# Design review: a minibinder for small, acid-soluble spore protein N

The target is small, acid-soluble spore protein N from Bacillaceae.

Target sequence, possibly one domain of the protein: MPYHKNKQQAFQAAEQGMEQARDIYQQLDPSSSEYGHYLQRLKQEIDETEQQLENAHEVASETQRKQLENYQAEIDTMKQNLE

Starting binder sequence: SPEEISLAEAMRLGQAWLEERPEIRSAEEFFRRFLEFLRRNGLEVDADEEFLRSAMGIVYAGVEFKRAAQ

Predicted starting complex, target first:
């Protein structure tokens, strides 16, 4: 029972991290006086989300594995666009 | 028969494709026209539409972001 909760929590944490990263990323504005603050927040959220993706991947079913690969592709693209 | 590409490949292709088309000024127009481009070239993406739409939104925001930074 605790093991099932931990598996479900790992995948849900990755999904929540992705949503938070997407939200910050899509709202970034290079002309804003707040740009540096939100960019730093986004980089921290990306780092946390990648850890969550790694954790979820360790326990992922075959079905979940495809979704995690797609999340990673989105994260990789965000990172490329920020550097 | 259609050639299947990964989501990562579609994102790279979409970015290059959008960069050549500065007249496209919305994520929705980008998504619509990019899907038509894929269809006309016999390409299908190995991802469901929800993932593809989200990924294309990330591509659009990235291109817009780079344009604003120049």
């Amino acid at each position: 029972m605790p093991y099932h909760k931990n598996k479900q929590q790992a995948f849900q944490a990755a999904e929540q991290g992705m949503e938070q990263a997407r939200d910050i990323y899509q709202q970034l504005d290079p002309s804003s006086s707040e740009y540096g603050h939100y960019l730093q927040r986004l980089k921290q959220e990306i780092d946390e989300t990648e850890q969550q993706l790694e954790n979820a991947h360790e326990v992922a079913s075959e079905t979940q594995r495809k979704q995690l690969e797609n999340y990673q592709a989105e994260i990789d693209t965000m990172k490329q666009n920020l550097e | 028969s259609p050639e299947e590409i990964s989501l990562a490949e579609a994102m790279r292709l979409g970015q290059a494709w959008l960069e050549e088309r500065p007249e496209i000024r919305s994520a929705e127009e980008f998504f619509r026209r990019f899907l038509e481009f894929l269809r006309r070239n016999g390409l299908e993406v190995d991802a469901d539409e929800e993932f593809l739409r989200s990924a294309m939104g990330i591509v659009y925001a990235g291109v817009e972001f780079k344009r604003a930074a120049q």

Every structure and every shift in binding described here is computed, and none is measured.

## The central patch around target Tyr25 and Glu74

In trial 1, as long as the binder carries Met11Gly and Ala61Phe, it is predicted to underperform the starting design, which serves as the current lead. Met11, on binder helix 1, rests against target Ala73, Glu74 and Thr77, whereas glycine has no side chain and keeps no lasting contact. On binder helix 3, Phe61 retains alanine's contact with target Tyr25 and adds Gln26. The lost methionine packing is the likelier cost, though the changes are not tested apart. Neither is kept.

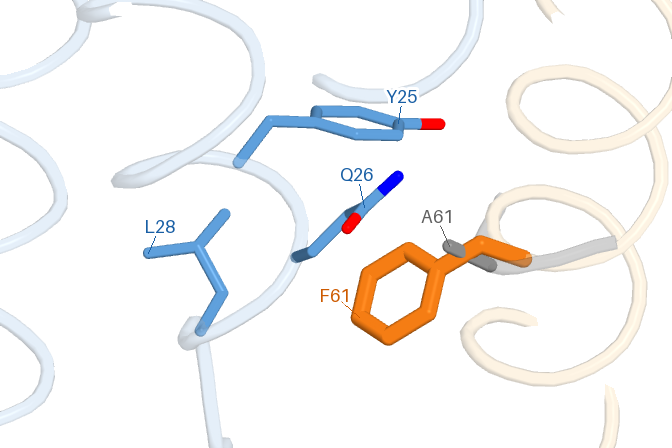
Ala61Phe beside target Tyr25, Gln26 and Leu28, with the old side chain gray, the new one orange and target residues blue. Here and below, any dashes link polar atoms that lie close in one sampled model; some don't hold up in repeat predictions, and the text doesn't count them.

Against the current lead, Ala8Gly and Ile58Met in trial 2 are predicted to leave a far poorer binder. Before the changes, binder Ala8 only grazes target Ala73, while Ile58 on helix 3 nestles among target Tyr25, Glu74, Thr77 and Met78. The variant cannot be placed reliably on the target, so its contacts are unknown. Glycine may loosen helix 1, and flexible methionine may fill the site less well than branched isoleucine.

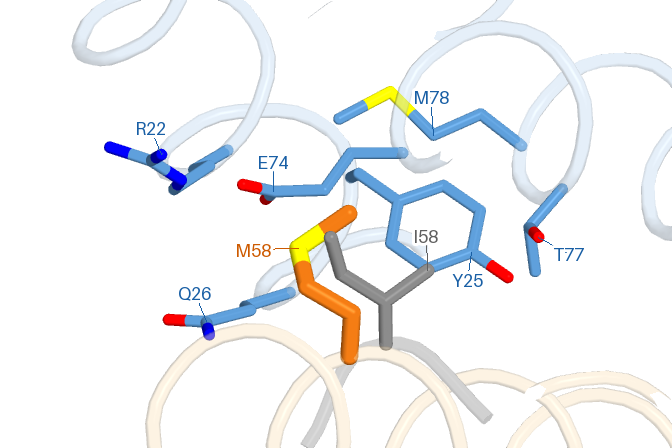
Ile58Met among target Tyr25, Glu74, Thr77 and Met78.

The Ile58Phe and Phe65Arg mutant of trial 3 looks like a step backward in predicted binding. Binder Phe58 loses target Thr77 and the backbone hydrogen bond to Tyr25. Farther along helix 3, Phe65 lies against target Leu28, Pro30 and Tyr35, but arginine leaves that hydrophobic patch for Tyr25, plausibly because its charge suits the patch poorly. The binder shifts, gaining hydrogen bonds to target Gln80 and Asn81 while its own Met11 and Phe51 lose some packing.

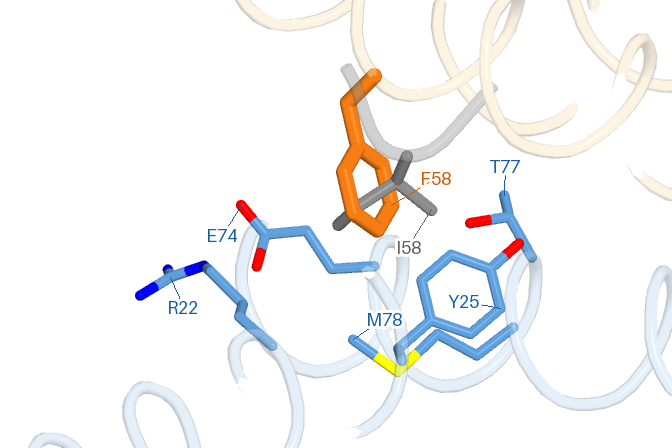
Ile58Phe with target Tyr25, Glu74, Thr77 and Met78.

Against the target, trial 4's Met11Ser and Asp46Gln make for a worse predicted binder. Binder Ser11 merely brushes target Thr77, leaving most of methionine's footprint uncovered. In a binder loop, Asp46 forms a salt bridge and a backbone hydrogen bond with target Lys66; neutral glutamine loses both and only skims target Asn70. Either change could account for the decline, which a new contact between binder Leu7 and target Ala73 does not offset.

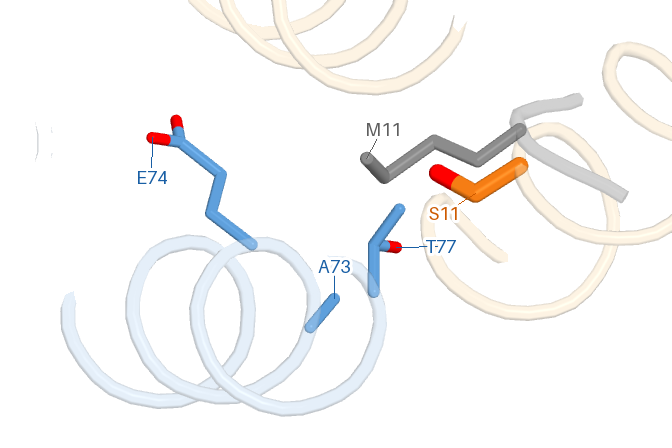
Met11Ser opposite target Ala73, Glu74 and Thr77.

## The flanks at target Asn81 and Asn70

For Gly62Asn and Lys66Tyr in trial 5, the computed effect on binding is strongly unfavorable. In the current lead, the backbone of binder Gly62 hydrogen-bonds to target Tyr25, and binder Lys66 hydrogen-bonds to and leans on target Asn81. No dependable arrangement emerges for the variant. A side chain at position 62 may crowd the close approach to the target's tyrosine, and a rigid ring at 66 may not reproduce lysine's flexible reach.

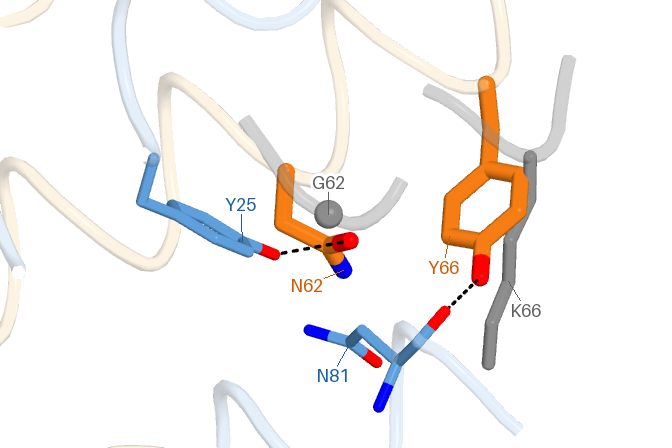
Gly62Asn and Lys66Tyr with target Tyr25 and Asn81.

In trial 6, with Leu7Phe and Gln15Phe included, the binder is expected to fall far short of the current lead, still the starting design. Both sit on helix 1, where Leu7 meets target Asn70 and Gln15 just reaches target Asn81. The variant's placement is too uncertain to show new contacts. Large aromatic rings may simply be poor partners for these polar amides.

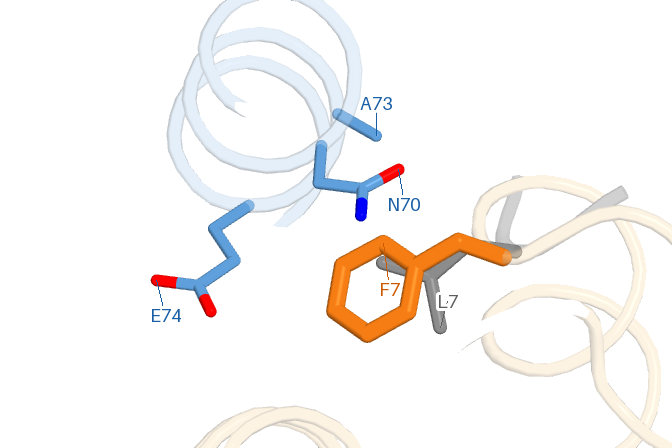
Leu7Phe near target Asn70, Ala73 and Glu74.

Against the current lead, trial 7's Leu7Asn and Phe51Asn are predicted to give a far better binder. Binder Asn7 rests on target Asn70, as leucine does. On helix 3, Phe51 lies across target Gln67, Asn70 and Tyr71; asparagine gives up Tyr71, keeps Asn70 and hydrogen-bonds to Gln67. Binder Ala61 also picks up target Gln26. This amide-rich flank seems to prefer a small polar partner to hydrophobic bulk. Both changes are carried forward in the new lead.

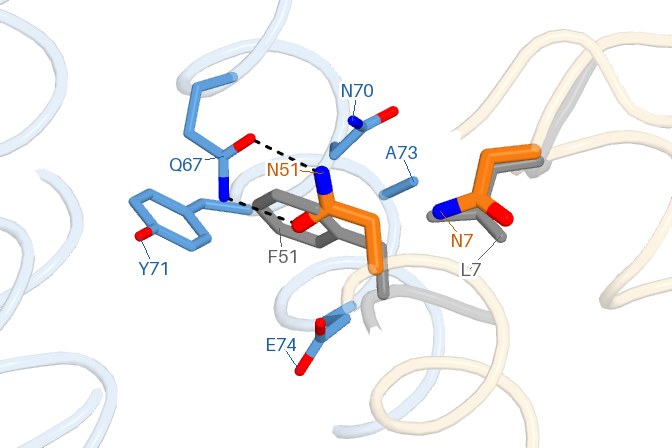
Phe51Asn and Leu7Asn with target Gln67, Asn70 and Tyr71.

## Binder helix 3, from target Glu74 to Pro30

The Ala55His and Ala61Ser mutant of trial 8 looks like a large step backward in modelled binding. Binder Ala55 lies at the fringe of target Glu74, and binder Ala61 sets its methyl group against target Tyr25 and Gln26. The variant finds no convincing position on the target. Histidine may be too bulky at 55, or serine too polar against the tyrosine ring, but neither idea is tested alone.

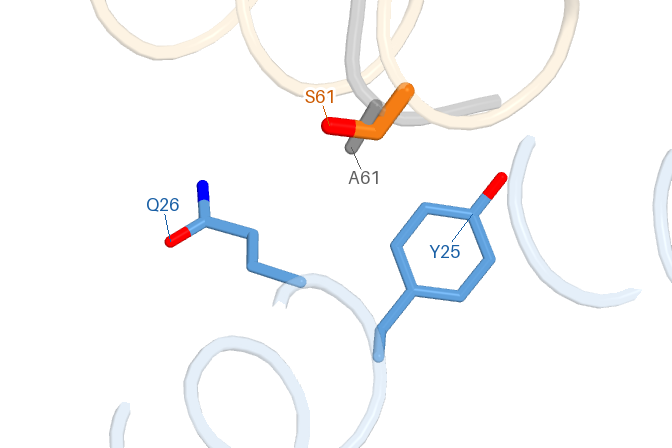
Ala61Ser beside target Tyr25 and Gln26.

In trial 9, Ala55Arg and Ala69Trp make for a much worse predicted binder. They replace small residues near target Glu74 and against target Pro30, respectively. Arginine might be expected to pair with glutamate, and tryptophan to stack on proline, yet no trustworthy complex results. The added bulk may keep helix 3 from seating.

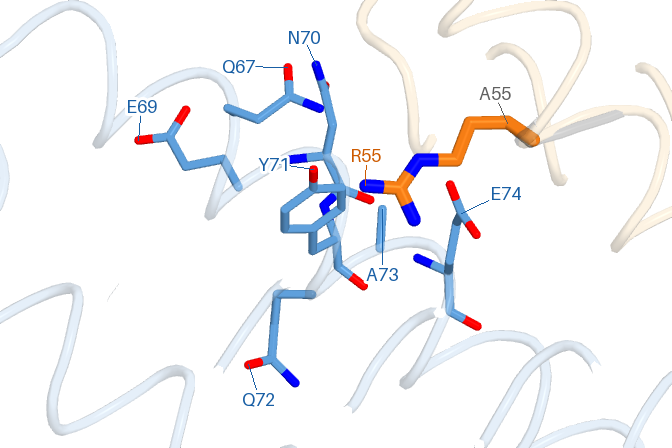
Ala55Arg, with the variant laid onto the earlier design's pose, beside target Gln67 through Glu74.

For Glu64Leu and Phe65Leu in trial 10, the predicted effect on binding is favorable. Binder Leu65 keeps target Leu28 and Pro30 and exchanges Tyr35 for Tyr25, so the patch retains a hydrophobic partner. Position 64 has no persistent target contact before or after, and any contribution is presumably indirect, through helix stability or charge. The gain comes although binder Ile58 loses its backbone hydrogen bond to target Tyr25 and binder Ala69 leaves target Pro30. Both changes join the current lead, and they share the credit.

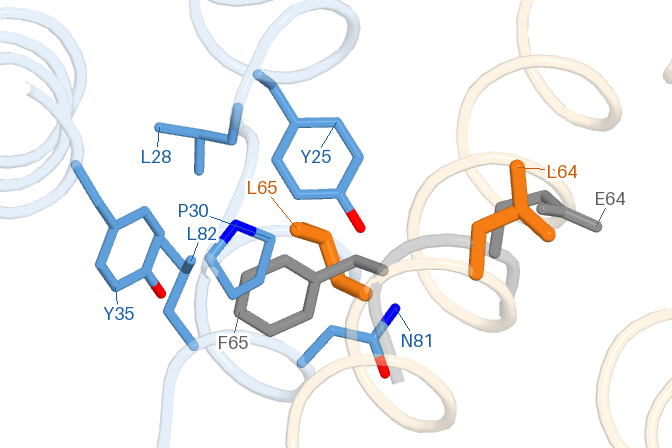
Phe65Leu and Glu64Leu with target Tyr25, Leu28, Pro30 and Tyr35.

In trial 11, as long as Ser54Trp and Leu65Val are present, the binder is expected to trail the current lead badly. Binder Ser54 hydrogen-bonds to target Arg22 and Glu74, whereas tryptophan only lies against Arg22 and Gln26. The shorter Val65 reaches target Pro30 but no longer Tyr25 or Leu28. Binder Ile58 and Ala61 also shed packing, although Ile58 regains its backbone bond to target Tyr25. Polar and hydrophobic losses probably both contribute.

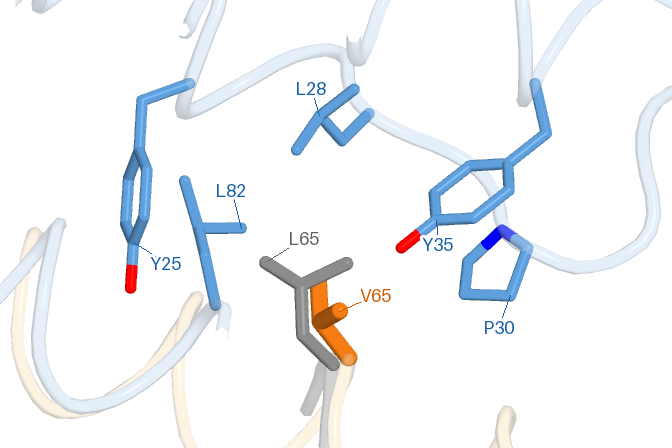
Leu65Val near target Tyr25, Leu28 and Pro30.

Against the current lead, Ser54Tyr and Ile58Tyr in trial 12 are predicted to leave a much poorer binder. Tyr54 forfeits serine's hydrogen bonds and finds no stable partner. In the lead, binder Ile58 now spans target Arg22, Tyr25, Gln26, Glu74, Thr77 and Met78; tyrosine keeps only Tyr25 and Glu74, adding a hydrogen bond to the latter's backbone. Binder Asn51 and Ala61 lose packing too, suggesting that the rings disturb the seating of the helix.

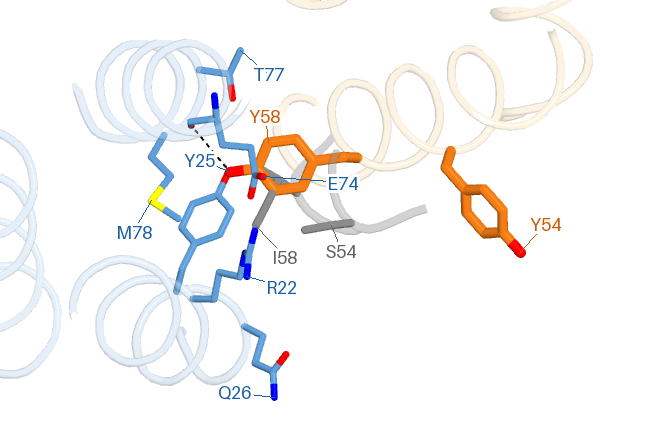
Ile58Tyr and Ser54Tyr with target Arg22, Tyr25, Glu74 and Met78.

Trial 13's Asp46Glu and Leu65Phe mutant looks like a setback in computed binding. Glutamate preserves the charge but trades the salt bridge with target Lys66 for a backbone hydrogen bond, so side-chain length appears to matter. Restored Phe65 touches target Leu28, Pro30, Tyr35 and Leu82 but leaves Tyr25. Binder Gln15 also loses the hydrogen bond to target Asn81 that it makes in the lead. The result fits a preference for leucine at 65 without isolating it.

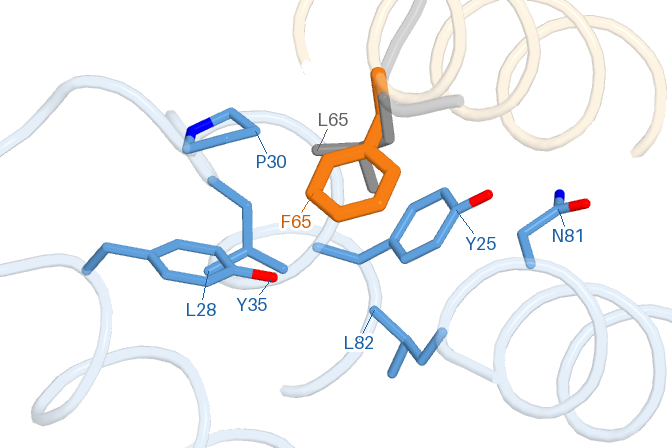
Leu65Phe among target Leu28, Pro30, Tyr35 and Leu82.

## The target helix from Gln67 to Asn81

Against the target, Met11Phe and Asn51His in trial 14 make for a far worse predicted binder. Binder Phe11 covers target Ala73, Glu74 and Thr77, just as methionine does. Binder His51 still hydrogen-bonds to target Gln67 but loses Asn70, and binder Gln15 loses its bond to target Asn81. These modest differences do not fully explain so large a drop.

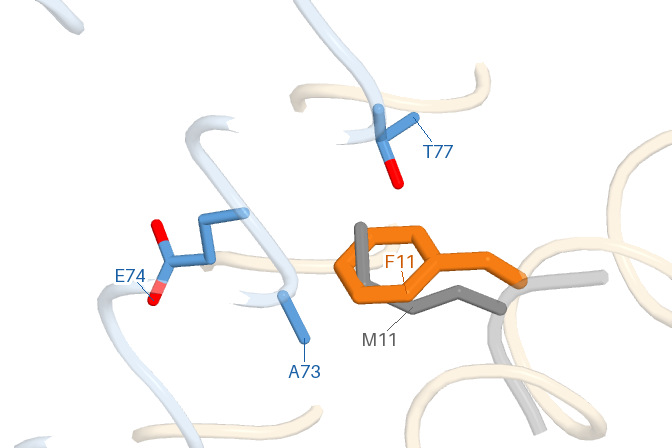
Met11Phe opposite target Ala73, Glu74 and Thr77.

For Asn7Asp and Ile58Met in trial 15, the modelled effect on binding is sharply unfavorable. The lead has Asn7 against target Asn70 and Ile58 in the central patch, while the variant has no well-defined bound position. Aspartate brings a negative charge near target Glu74, which may repel it. Methionine at 58 accompanies the same result in trial 2, which casts suspicion on it, although it is paired with another change each time.

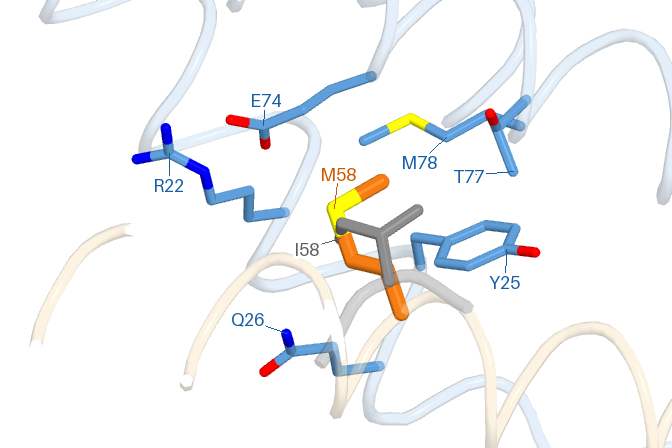
Ile58Met with target Arg22, Tyr25, Gln26, Glu74, Thr77 and Met78.

In trial 16, with Met11Tyr and Gln15Thr included, the binder is predicted to lag far behind the current lead. Tyr11 touches the same target residues as methionine, but the shorter Thr15 scarcely reaches target Asn81 and loses the hydrogen bond. Binder Asn51 lets go of target Gln67 and Asn70, and binder Ser54 of target Arg22, while binder Asn7 gains a bond to target Asn70. Together with trial 14, this suggests that a ring at 11 can keep its local contacts yet unsettle distant ones.

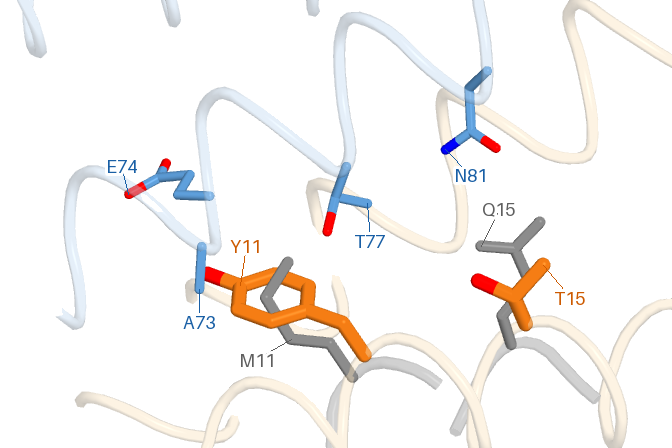
Met11Tyr and Gln15Thr with target Ala73, Glu74, Thr77 and Asn81.

Against the current lead, trial 17's Ile58Val and Ala68Asp are predicted to leave a far weaker binder. Valine, one carbon smaller than isoleucine, no longer reaches target Arg22 or Gln26. Near the end of helix 3, Asp68 keeps alanine's contact with target Pro30 but sets a charge against its nonpolar ring, probably at some cost. Binder Gln15 also loses its bond to target Asn81, and binder Asn51 its contact with target Asn70.

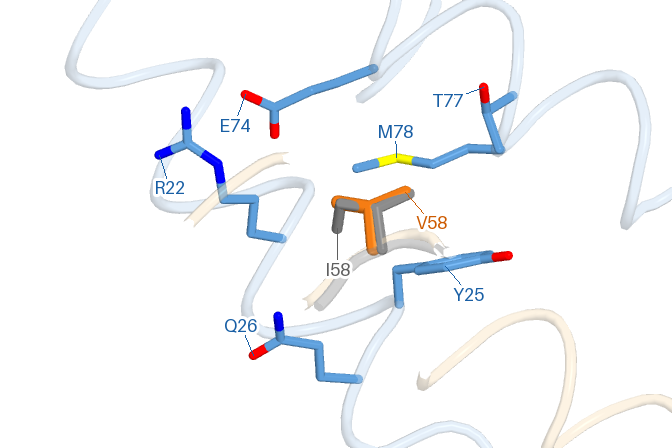
Ile58Val among target Arg22, Tyr25, Gln26 and Met78.

The Ala55Ile and Ile58Val mutant of trial 18 looks like a major step backward in predicted affinity. Binder Ile55 makes fuller contact with target Glu74 than alanine does, but Val58 loses target Arg22, Gln26 and Glu74. Binder Asn51 parts from target Gln67 and Asn70, although binder Asn7 gains a hydrogen bond to the latter. Extra bulk at 55 does not appear to replace what is removed at 58.

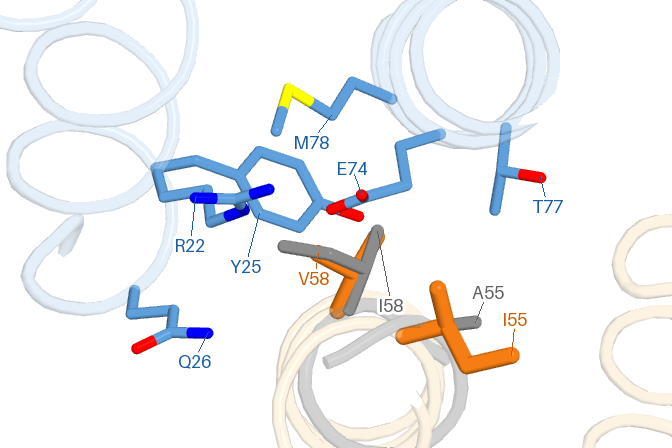
Ile58Val and Ala55Ile with target Tyr25, Glu74, Thr77 and Met78.

In trial 19, Asn7Leu and Asn51Ser make for essentially unchanged predicted binding, and the current lead stays. Leu7, like asparagine, rests on target Asn70. Ser51 loses target Asn70 but preserves the hydrogen bond to Gln67, and binder Ile58 recovers its backbone bond to target Tyr25. Because leucine returns at no evident cost, the gain in trial 7 probably owes more to position 51, though serine's own effect is not separated here.

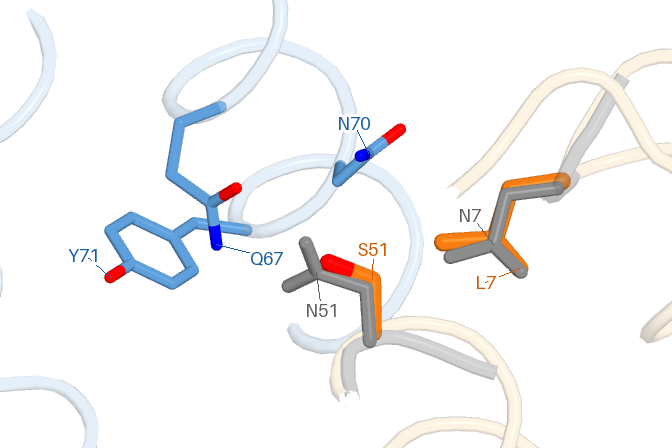
Asn51Ser and Asn7Leu with target Gln67, Asn70 and Tyr71.

## The whole interface

The best design overall is that of trial 10, carrying Leu7Asn, Phe51Asn, Glu64Leu and Phe65Leu. It is predicted to bind far better than the starting design, and its interface is modelled with confidence.

Final binder sequence: SPEEISNAEAMRLGQAWLEERPEIRSAEEFFRRFLEFLRRNGLEVDADEENLRSAMGIVYAGVLLKRAAQ

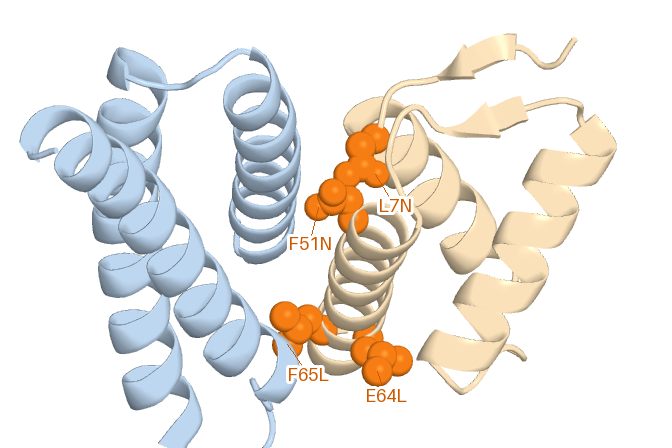
The final complex, with the target pale blue, the binder pale orange and side chains that differ from the start as orange spheres.

The predictions favor a largely aliphatic core bordered by polar contacts, though every preference is inferred from paired changes. Binder Ile58 holds the center, between target Tyr25 and the helix bearing Glu74, Thr77 and Met78; variants with methionine, valine or an aromatic ring there all fare worse. Flexible Met11 covers target Ala73, Glu74 and Thr77, and Leu65 suits target Tyr25, Leu28 and Pro30. Small residues are favored where helix 3 runs close to the target, at binder Ala55, Ala61, Gly62 and Ala68.

Around that core, the predictions favor asparagine or serine at binder position 51 to hydrogen-bond with target Gln67, serine at 54 for target Arg22 and Glu74, glutamine at 15 for target Asn81, and aspartate at 46 for target Lys66. Binder position 7 appears to accept asparagine or leucine. On the binder, the predictions argue against aromatic rings at 11, 51, 54 and 58, shortened side chains at 11, 58 and 65, added bulk at 55 and 62, and new charges facing the target's hydrophobic patch around Pro30.